Interviewer: The target is a PemK/MazF family toxin of a type II toxin-antitoxin system from Flavobacteriales: MAFNRGDIIEIVFELPYNESSKPHPVIIISNDDVYEQDGLYICVMITHMKSKDQYTFEITDEMLVKQGDGEFSQARCHLITNVSDEDIITNGNRNSMKLNFIERLVTHIETVALR

The starting binder is a 126-residue nanobody, numbered sequentially: QVQLVESGGGLVQAGGSLRLSCAVSGRTSRVSVYGWFRQAPGKEREFVAGILVAIGLPYVADSAKGRFTISRDNAKNSVYLQMDSLKPEDTALYYCAAERPYAIRPRSPSDQADYWGQGTQVTVSS

Structure prediction before any mutation:
């Protein structure tokens, strides 16, 4: 397993009507057992979109292990997908969210989308 | 129902620029993708640019990469296509389009948009 919970990775993302794909950032929220079971990660979509709503979890530089890019960033807590190793761009931009903030993100997902 | 009205087309010299606008009205909360398509005489309609509403992600076809930019102004309920470095090959009738959300999306990258405008003509002369 190459990635851990809280890692921010880029995936190949297929776009409607377009023949080419575009790298897109996601954050891994699943535990090791999910990957060990089926070779998949559960991820939440990240975007620089500035409009906010109940599904916004704002990502700030203090939450990140490495310095961010200075751009506004949010996790879209209702946009959850599974990701395989072949979807992941291994030389893409990588960061990680610190453990205590991962727990807050997961709690927000549960609150706004799952209960 | 969603209504789409294009404007901003016209005649422009090669190397020039145009900005197309698409005024959107109706149930805009039920749109997942806005797009621009074009159709030249005797050719099939082709995709030019799109924007995924849920994550605010713009993207363009390879033929327009580096030259065209799609954007959206939610406050004005408008979608724009900025076209720079225009070529005679860009001459076409340009359509604004919108797609509703699907739980299971078709795999084919065809012109499957649910709503279409009437089109605005762009003519690029040498």
């Amino acid at each position: 397993m190459a990635f851990n919970r809280g890692d921010i990775i880029e995936i190949v993302f297929e776009l409607p009507y377009n023949e080419s794909s575009k790298p897109h950032p996601v954050i891994i929220i699943s535990n090791d057992d999910v990957y060990e079971q089926d070779g998949l990660y559960i991820c939440v979509m990240i975007t620089h979109m500035k409009s906010k709503d109940q599904y916004t979890f704002e990502i700030t530089d203090e939450m990140l292990v490495k310095q961010g890019d200075g751009e506004f960033s949010q996790a879209r807590c209702h946009l959850i997908t599974n990701v395989s190793d072949e979807d992941i761009i291994t030389n893409g931009n990588r960061n990680s969210m610190k453990l205590n903030f991962i727990e807050r993100l997961v709690t927000h997902i549960e609150t706004v989308a799952l209960r | 129902q969603v209504q789409l009205v294009e404007s901003g087309g016209g005649l422009v010299q090669a190397g020039g620029s145009l900005r197309l606008s698409c005024a959107v009205s109706g149930r805009t909360s039920r749109v997942s993708v806005y797009g621009w398509f074009r159709q030249a005489p005797g050719k099939e309609r082709e995709f030019v640019a799109g924007i995924l509403v849920a994550i605010g992600l713009p993207y363009v076809a390879d033929s327009a990469k580096g030259r065209f930019t799609i954007s959206r102004d939610n406050a004005k309920n408008s979608v724009y296509l900025q076209m720079d470095s225009l070529k005679p090959e860009d001459t076409a009738l340009y359509y604004c389009a919108a797609e509703r959300p699907y739980a299971i999306r078709p795999r084919s990258p065809s012109d499957q948009a649910d709503y279409w405008g009437q089109g605005t003509q762009v003519t690029v002369s040498s």

How does it sit?

Designer: It has no reliably predicted position on the target. All structures and binding outcomes here are computed, not measured.

Interviewer: The first variant is I55P+L57V+Y59K in CDR2, plus A113D in CDR3, where no contacts are established. Does it make a weaker binder?

Designer: Yes, weaker by prediction. Its placement remains uncertain, so contacts cannot explain why. We keep the starting design.

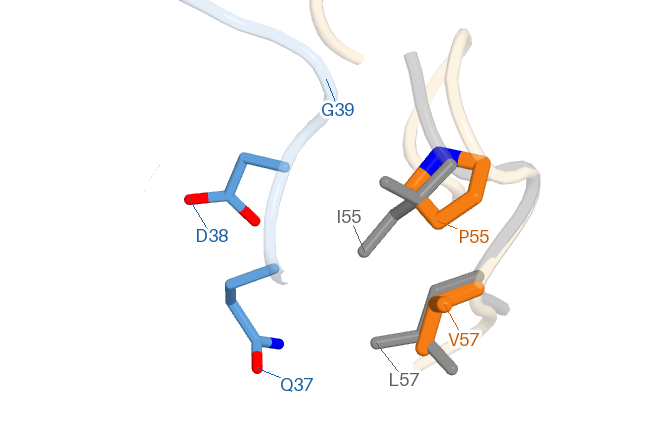
I55P and L57V, with the old binder overlaid on the new pose near target Gln37, Asp38 and Gly39; old side chains are gray, new ones orange and target residues blue. These views use one predicted model apiece and draw its polar contacts as dashes; the text goes by what most predictions agree on, which may be fewer bonds.

Interviewer: I55E+Y59S makes two of those positions more polar. Is binding better, or not?

Designer: It's predicted to be worse, again without a dependable pose. Losing hydrophobic surface may hurt, but that is only an inference. The start remains the current lead.

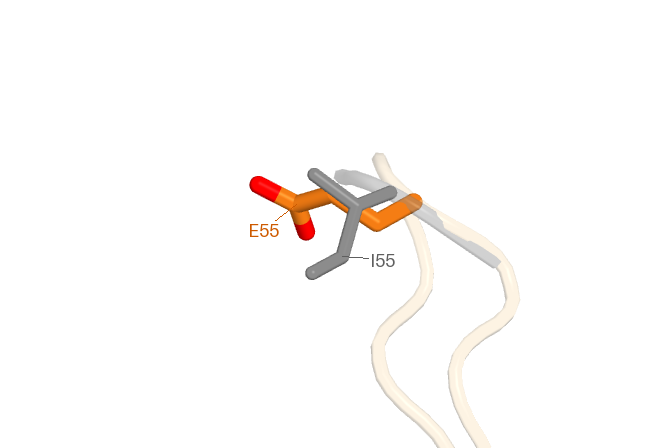
I55E, with the old binder overlaid on the new pose and no target residue close enough to draw.

Interviewer: Next is I55L with the CDR3 mutations Y102W+S110G+Q112S, all at positions without known partners. Characterise the effect.

Designer: Favourable: predicted binding improves, and all four carry forward. A credible pose emerges, with Leu55 against the target's Phe13, Met45, Arg76 and Leu79, and its backbone hydrogen-bonded to target Thr47. Binder Ser112 grazes target Tyr17, while Trp102 and Gly110 make no lasting contact. Leucine plausibly suits this largely hydrophobic patch, though no single mutation can take the credit.

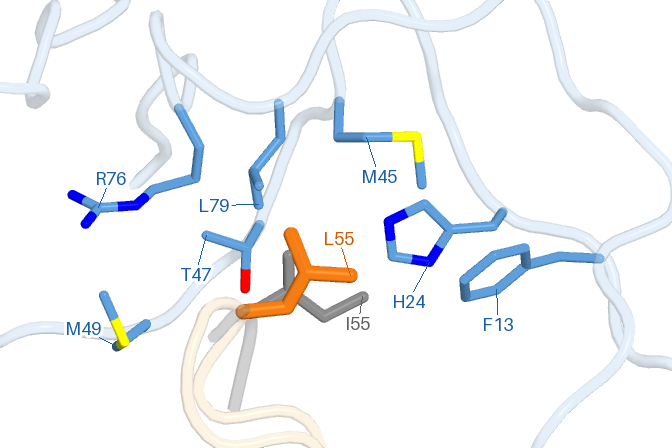
I55L among target Phe13, Met45, Thr47, Arg76 and Leu79.

Interviewer: Now L52F+A54S+Y59L+R107G. In CDR2, Leu52 touches target Phe13, Ala54 meets target Arg76 and Leu79, and Tyr59 lies along target Leu15, Pro16 and Asn18. CDR3's Arg107 contacts target Pro16 and Tyr17. Does recognition improve?

Designer: No, predicted recognition worsens sharply, and the pose becomes uncertain. Tyr59's hydrogen bond to the target's Pro16 backbone may be one casualty, since leucine has no hydroxyl. The current lead stays.

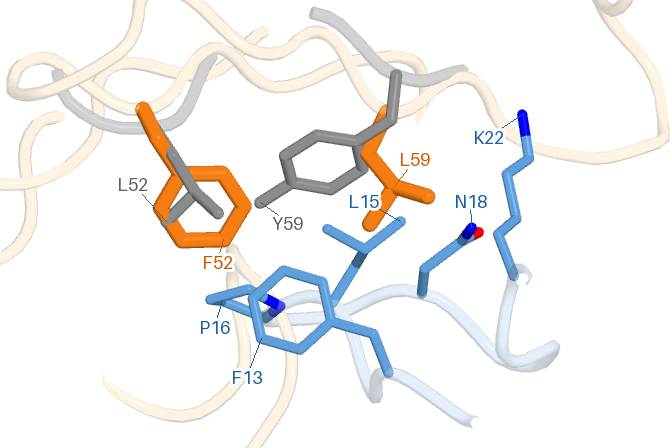
Y59L and L52F, overlaid on the earlier pose near target Phe13, Leu15, Pro16 and Asn18.

Interviewer: S112K replaces the serine grazing target Tyr17. Is this variant worse than the current lead?

Designer: Yes, it's predicted to be worse, so we drop it. Lysine also only brushes Tyr17. Meanwhile, binder Glu99 stops packing on that tyrosine, Arg107 loses its backbone bond to it, and Asp62 loses a hydrogen bond to target Ser20. The longer, charged side chain may disturb its neighbours.

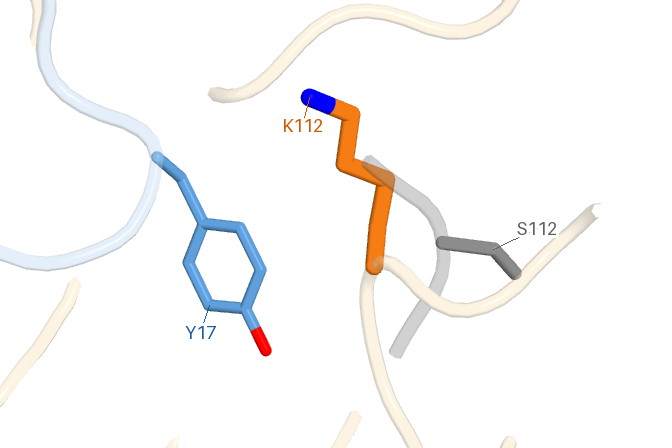
S112K beside target Tyr17.

Interviewer: In L52I+P101K, Leu52 starts against target Phe13, while CDR3's Pro101 has no steady partner. Does this weaken binding?

Designer: No, predicted binding is much stronger, making this the current lead. Ile52 reaches both Phe13 and Pro16 on the target, while Lys101 makes no stable contact. Binder Trp102 gains target Pro16, and Ile104 gains target Met45 and Leu79. Binder Leu57 leaves target His24, and Arg107 leaves target Tyr17. Either mutation may help CDR3 settle onto the hydrophobic surface.

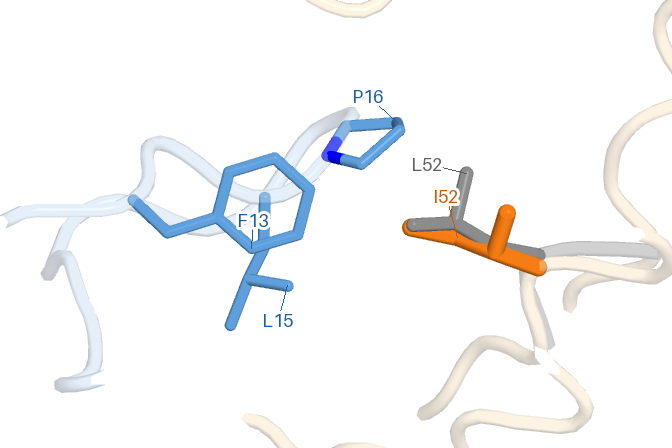
L52I near target Phe13, Leu15 and Pro16.

Interviewer: E99Y replaces a CDR3 glutamate that hydrogen-bonds to target Tyr17. Is binding better, or not?

Designer: It's far worse in the prediction, so Glu99 stays. The new tyrosine hardly reaches Tyr17, and the hydrogen bond is gone. A carboxylate is a good acceptor for a tyrosine hydroxyl, and a bulky ring probably cannot reproduce that geometry.

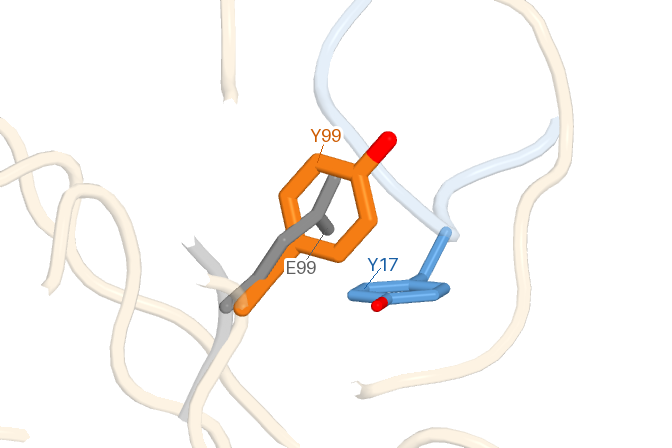
E99Y beside target Tyr17.

Interviewer: Consider R105N+R107L in CDR3. Arg105 forms a salt bridge with target Asp87 and a hydrogen bond to the target's Val12 backbone. Arg107 skims target Glu14 and Pro16. What is the effect?

Designer: Strongly unfavourable: predicted binding suffers, and no clear pose remains. Removing two positive charges near acidic target residues is a likely cause, though their shares are unknown. We keep both arginines.

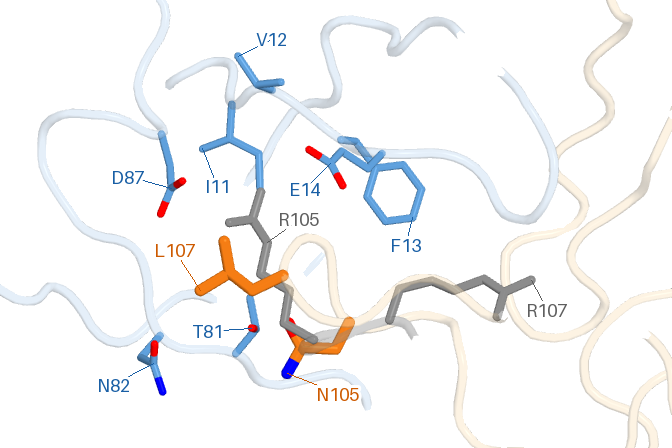
R105N and R107L near target Val12, Glu14, Thr81 and Asp87.

Interviewer: L55A+R107G shrinks that same Arg107, along with the leucine resting on target Phe13, Met45 and Leu79. Does it confer improved recognition?

Designer: No, computed recognition falls steeply, and we discard the variant. It cannot be placed reliably. Alanine probably leaves the hydrophobic patch underfilled, while glycine may loosen CDR3.

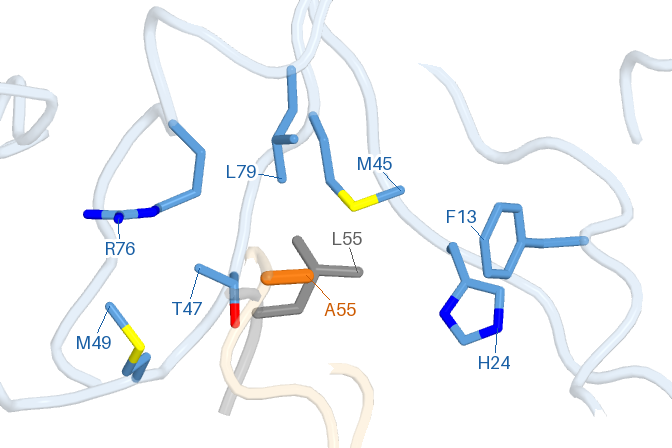
L55A near target Phe13, Met45, Thr47 and Leu79.

Interviewer: A54G+L55I changes Leu55 and its neighbour, which touches target Leu79 and bonds through its backbone to target Arg76. Is it worse than the current lead?

Designer: Yes, predicted to be far worse, so neither mutation stays. Both positions keep their backbone hydrogen bonds, but both lose Leu79. Binder Trp102 also loses target Pro16, Ile104 loses target Thr81, and Arg105 loses its salt bridge. Alanine's methyl and leucine's branching may together set the fit, which backbone bonds alone apparently cannot preserve.

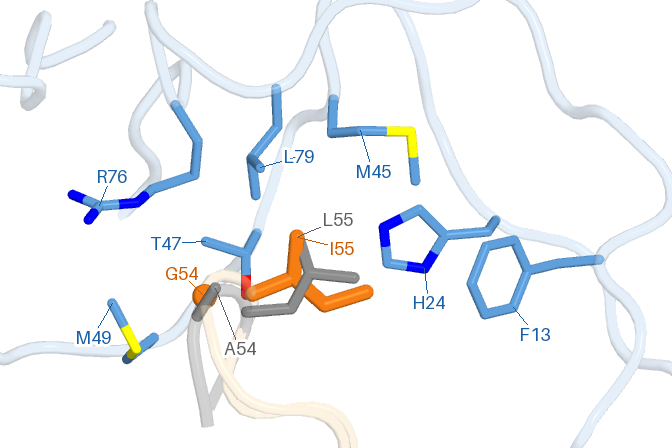
L55I and A54G near target Phe13, Met45, Thr47, Arg76 and Leu79.

Interviewer: L55F alone puts an aromatic ring where leucine meets target Phe13, Met45 and Leu79. Does it make a weaker binder?

Designer: Yes, much weaker by prediction, with no trustworthy pose. Leu55 stays. Phenylalanine is hydrophobic too, so the site probably selects for size and shape as well.

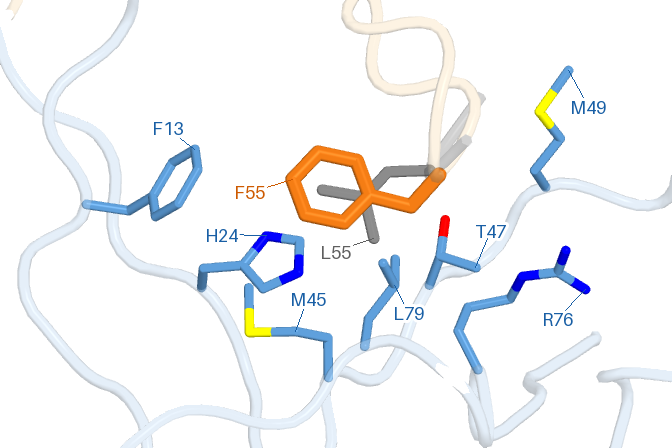
L55F near target Phe13, Met45, Arg76 and Leu79.

Interviewer: L55T+L57T+I104L+R105F alters Leu55 and the salt-bridging Arg105, plus Leu57 on target Phe13 and Ile104 on target Met45, Leu79 and Thr81. Is binding better afterwards?

Designer: No, it's predicted to be much worse, and the placement is unresolved. Threonines offer less hydrophobic surface and phenylalanine cannot form a salt bridge, so several losses may combine. The current lead holds.

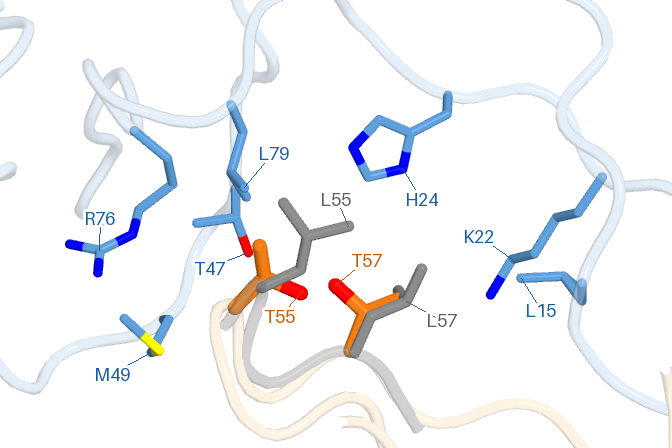
L55T and L57T, overlaid on the earlier pose near target Leu15, His24, Thr47 and Leu79.

Interviewer: Y59H+I104H replaces the tyrosine along the target's Leu15, Pro16 and Asn18, and the isoleucine on its Met45, Leu79 and Thr81. Characterise the effect.

Designer: Very unfavourable in the model, with no convincing pose, so we drop both. Histidine may be too short to reproduce Tyr59's hydrogen bond, and too polar to replace Ile104.

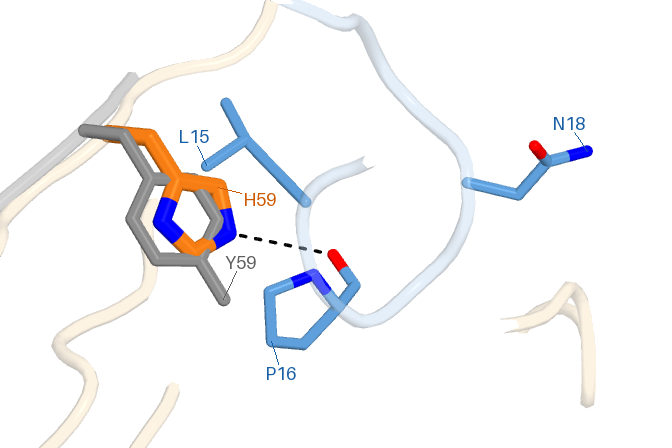
Y59H near target Leu15, Pro16 and Asn18.

Interviewer: P106R changes a CDR3 proline with no steady target contact. Does recognition improve?

Designer: Yes, predicted recognition improves, and this becomes the current lead. Arg106 has no steady partner either, but binder Ser108 now rests on target Pro16 and Tyr17, with a backbone-to-backbone hydrogen bond to Tyr17. Removing proline's constraint may let the loop fit more closely.

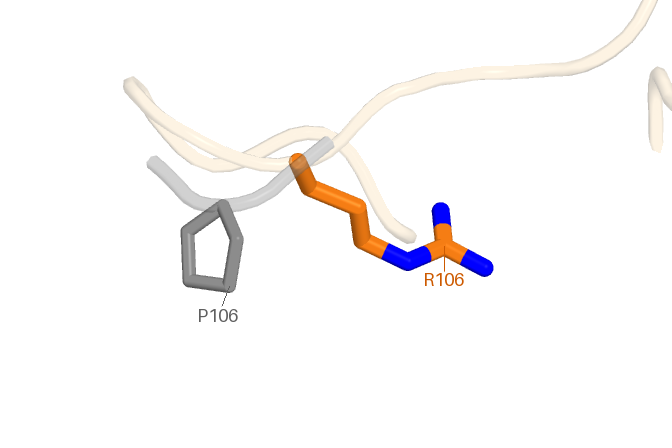
P106R, with no target residue close enough to draw.

Interviewer: W102Y replaces the tryptophan now lying against target Phe13 and Pro16. Is it worse than the current lead?

Designer: Yes, far worse by prediction, so Trp102 stays. Tyrosine only grazes Pro16. Binder Arg105 gains target Thr81, but Ile104 loses it, Ser108 loses target Pro16, and Ala54 loses its bond to target Arg76. Tryptophan's larger ring system probably spans a gap that tyrosine cannot.

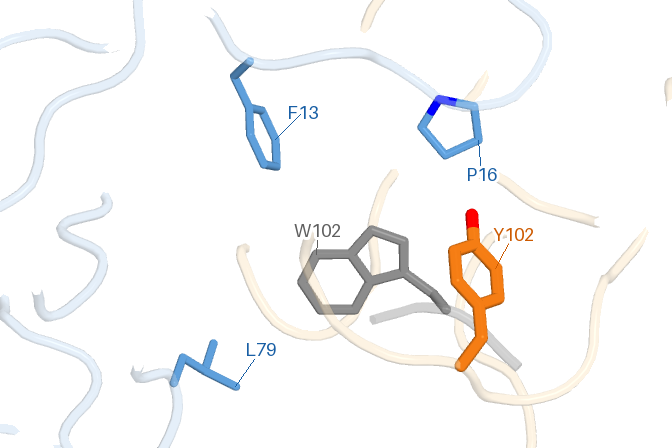
W102Y near target Phe13, Pro16 and Leu79.

Interviewer: Which design comes out best overall?

Designer: The one carrying L52I+I55L+P101K+Y102W+P106R+S110G+Q112S. It has a confidently modelled interface and is predicted to bind far better than the start.

Its sequence is: QVQLVESGGGLVQAGGSLRLSCAVSGRTSRVSVYGWFRQAPGKEREFVAGIIVALGLPYVADSAKGRFTISRDNAKNSVYLQMDSLKPEDTALYYCAAERKWAIRRRSPGDSADYWGQGTQVTVSS

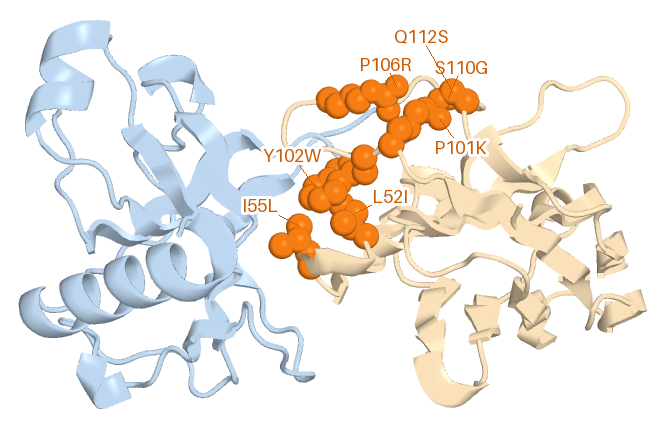
The whole final complex, with the target pale blue, the binder pale orange and side chains that differ from the start as orange spheres.

Interviewer: What does this target want from a binder?

Designer: The predictions favour closely fitted hydrophobic side chains over the target's Phe13, Pro16, Met45 and Leu79. The binder supplies Ile52, Ala54, Leu55, Leu57, Trp102 and Ile104, with the clearest evidence for leucine at 55 and tryptophan at 102.

Along the target's Leu15 to Asn18 loop, they favour aromatic packing and hydrogen bonds, from binder Tyr59, Glu99 and Ser108 and the framework's Phe37 and Phe47. Binder Arg105 and Arg107 provide positive partners for target Asp87 and Glu14, respectively. At binder position 106, arginine is preferred to proline, apparently indirectly.

They argue against phenylalanine at 55, tyrosine at 99 or 102, and lysine at 112. Shrinking the hydrophobic residues, making them polar or removing the salt-bridging arginines also looks costly, though that evidence comes from combined mutations.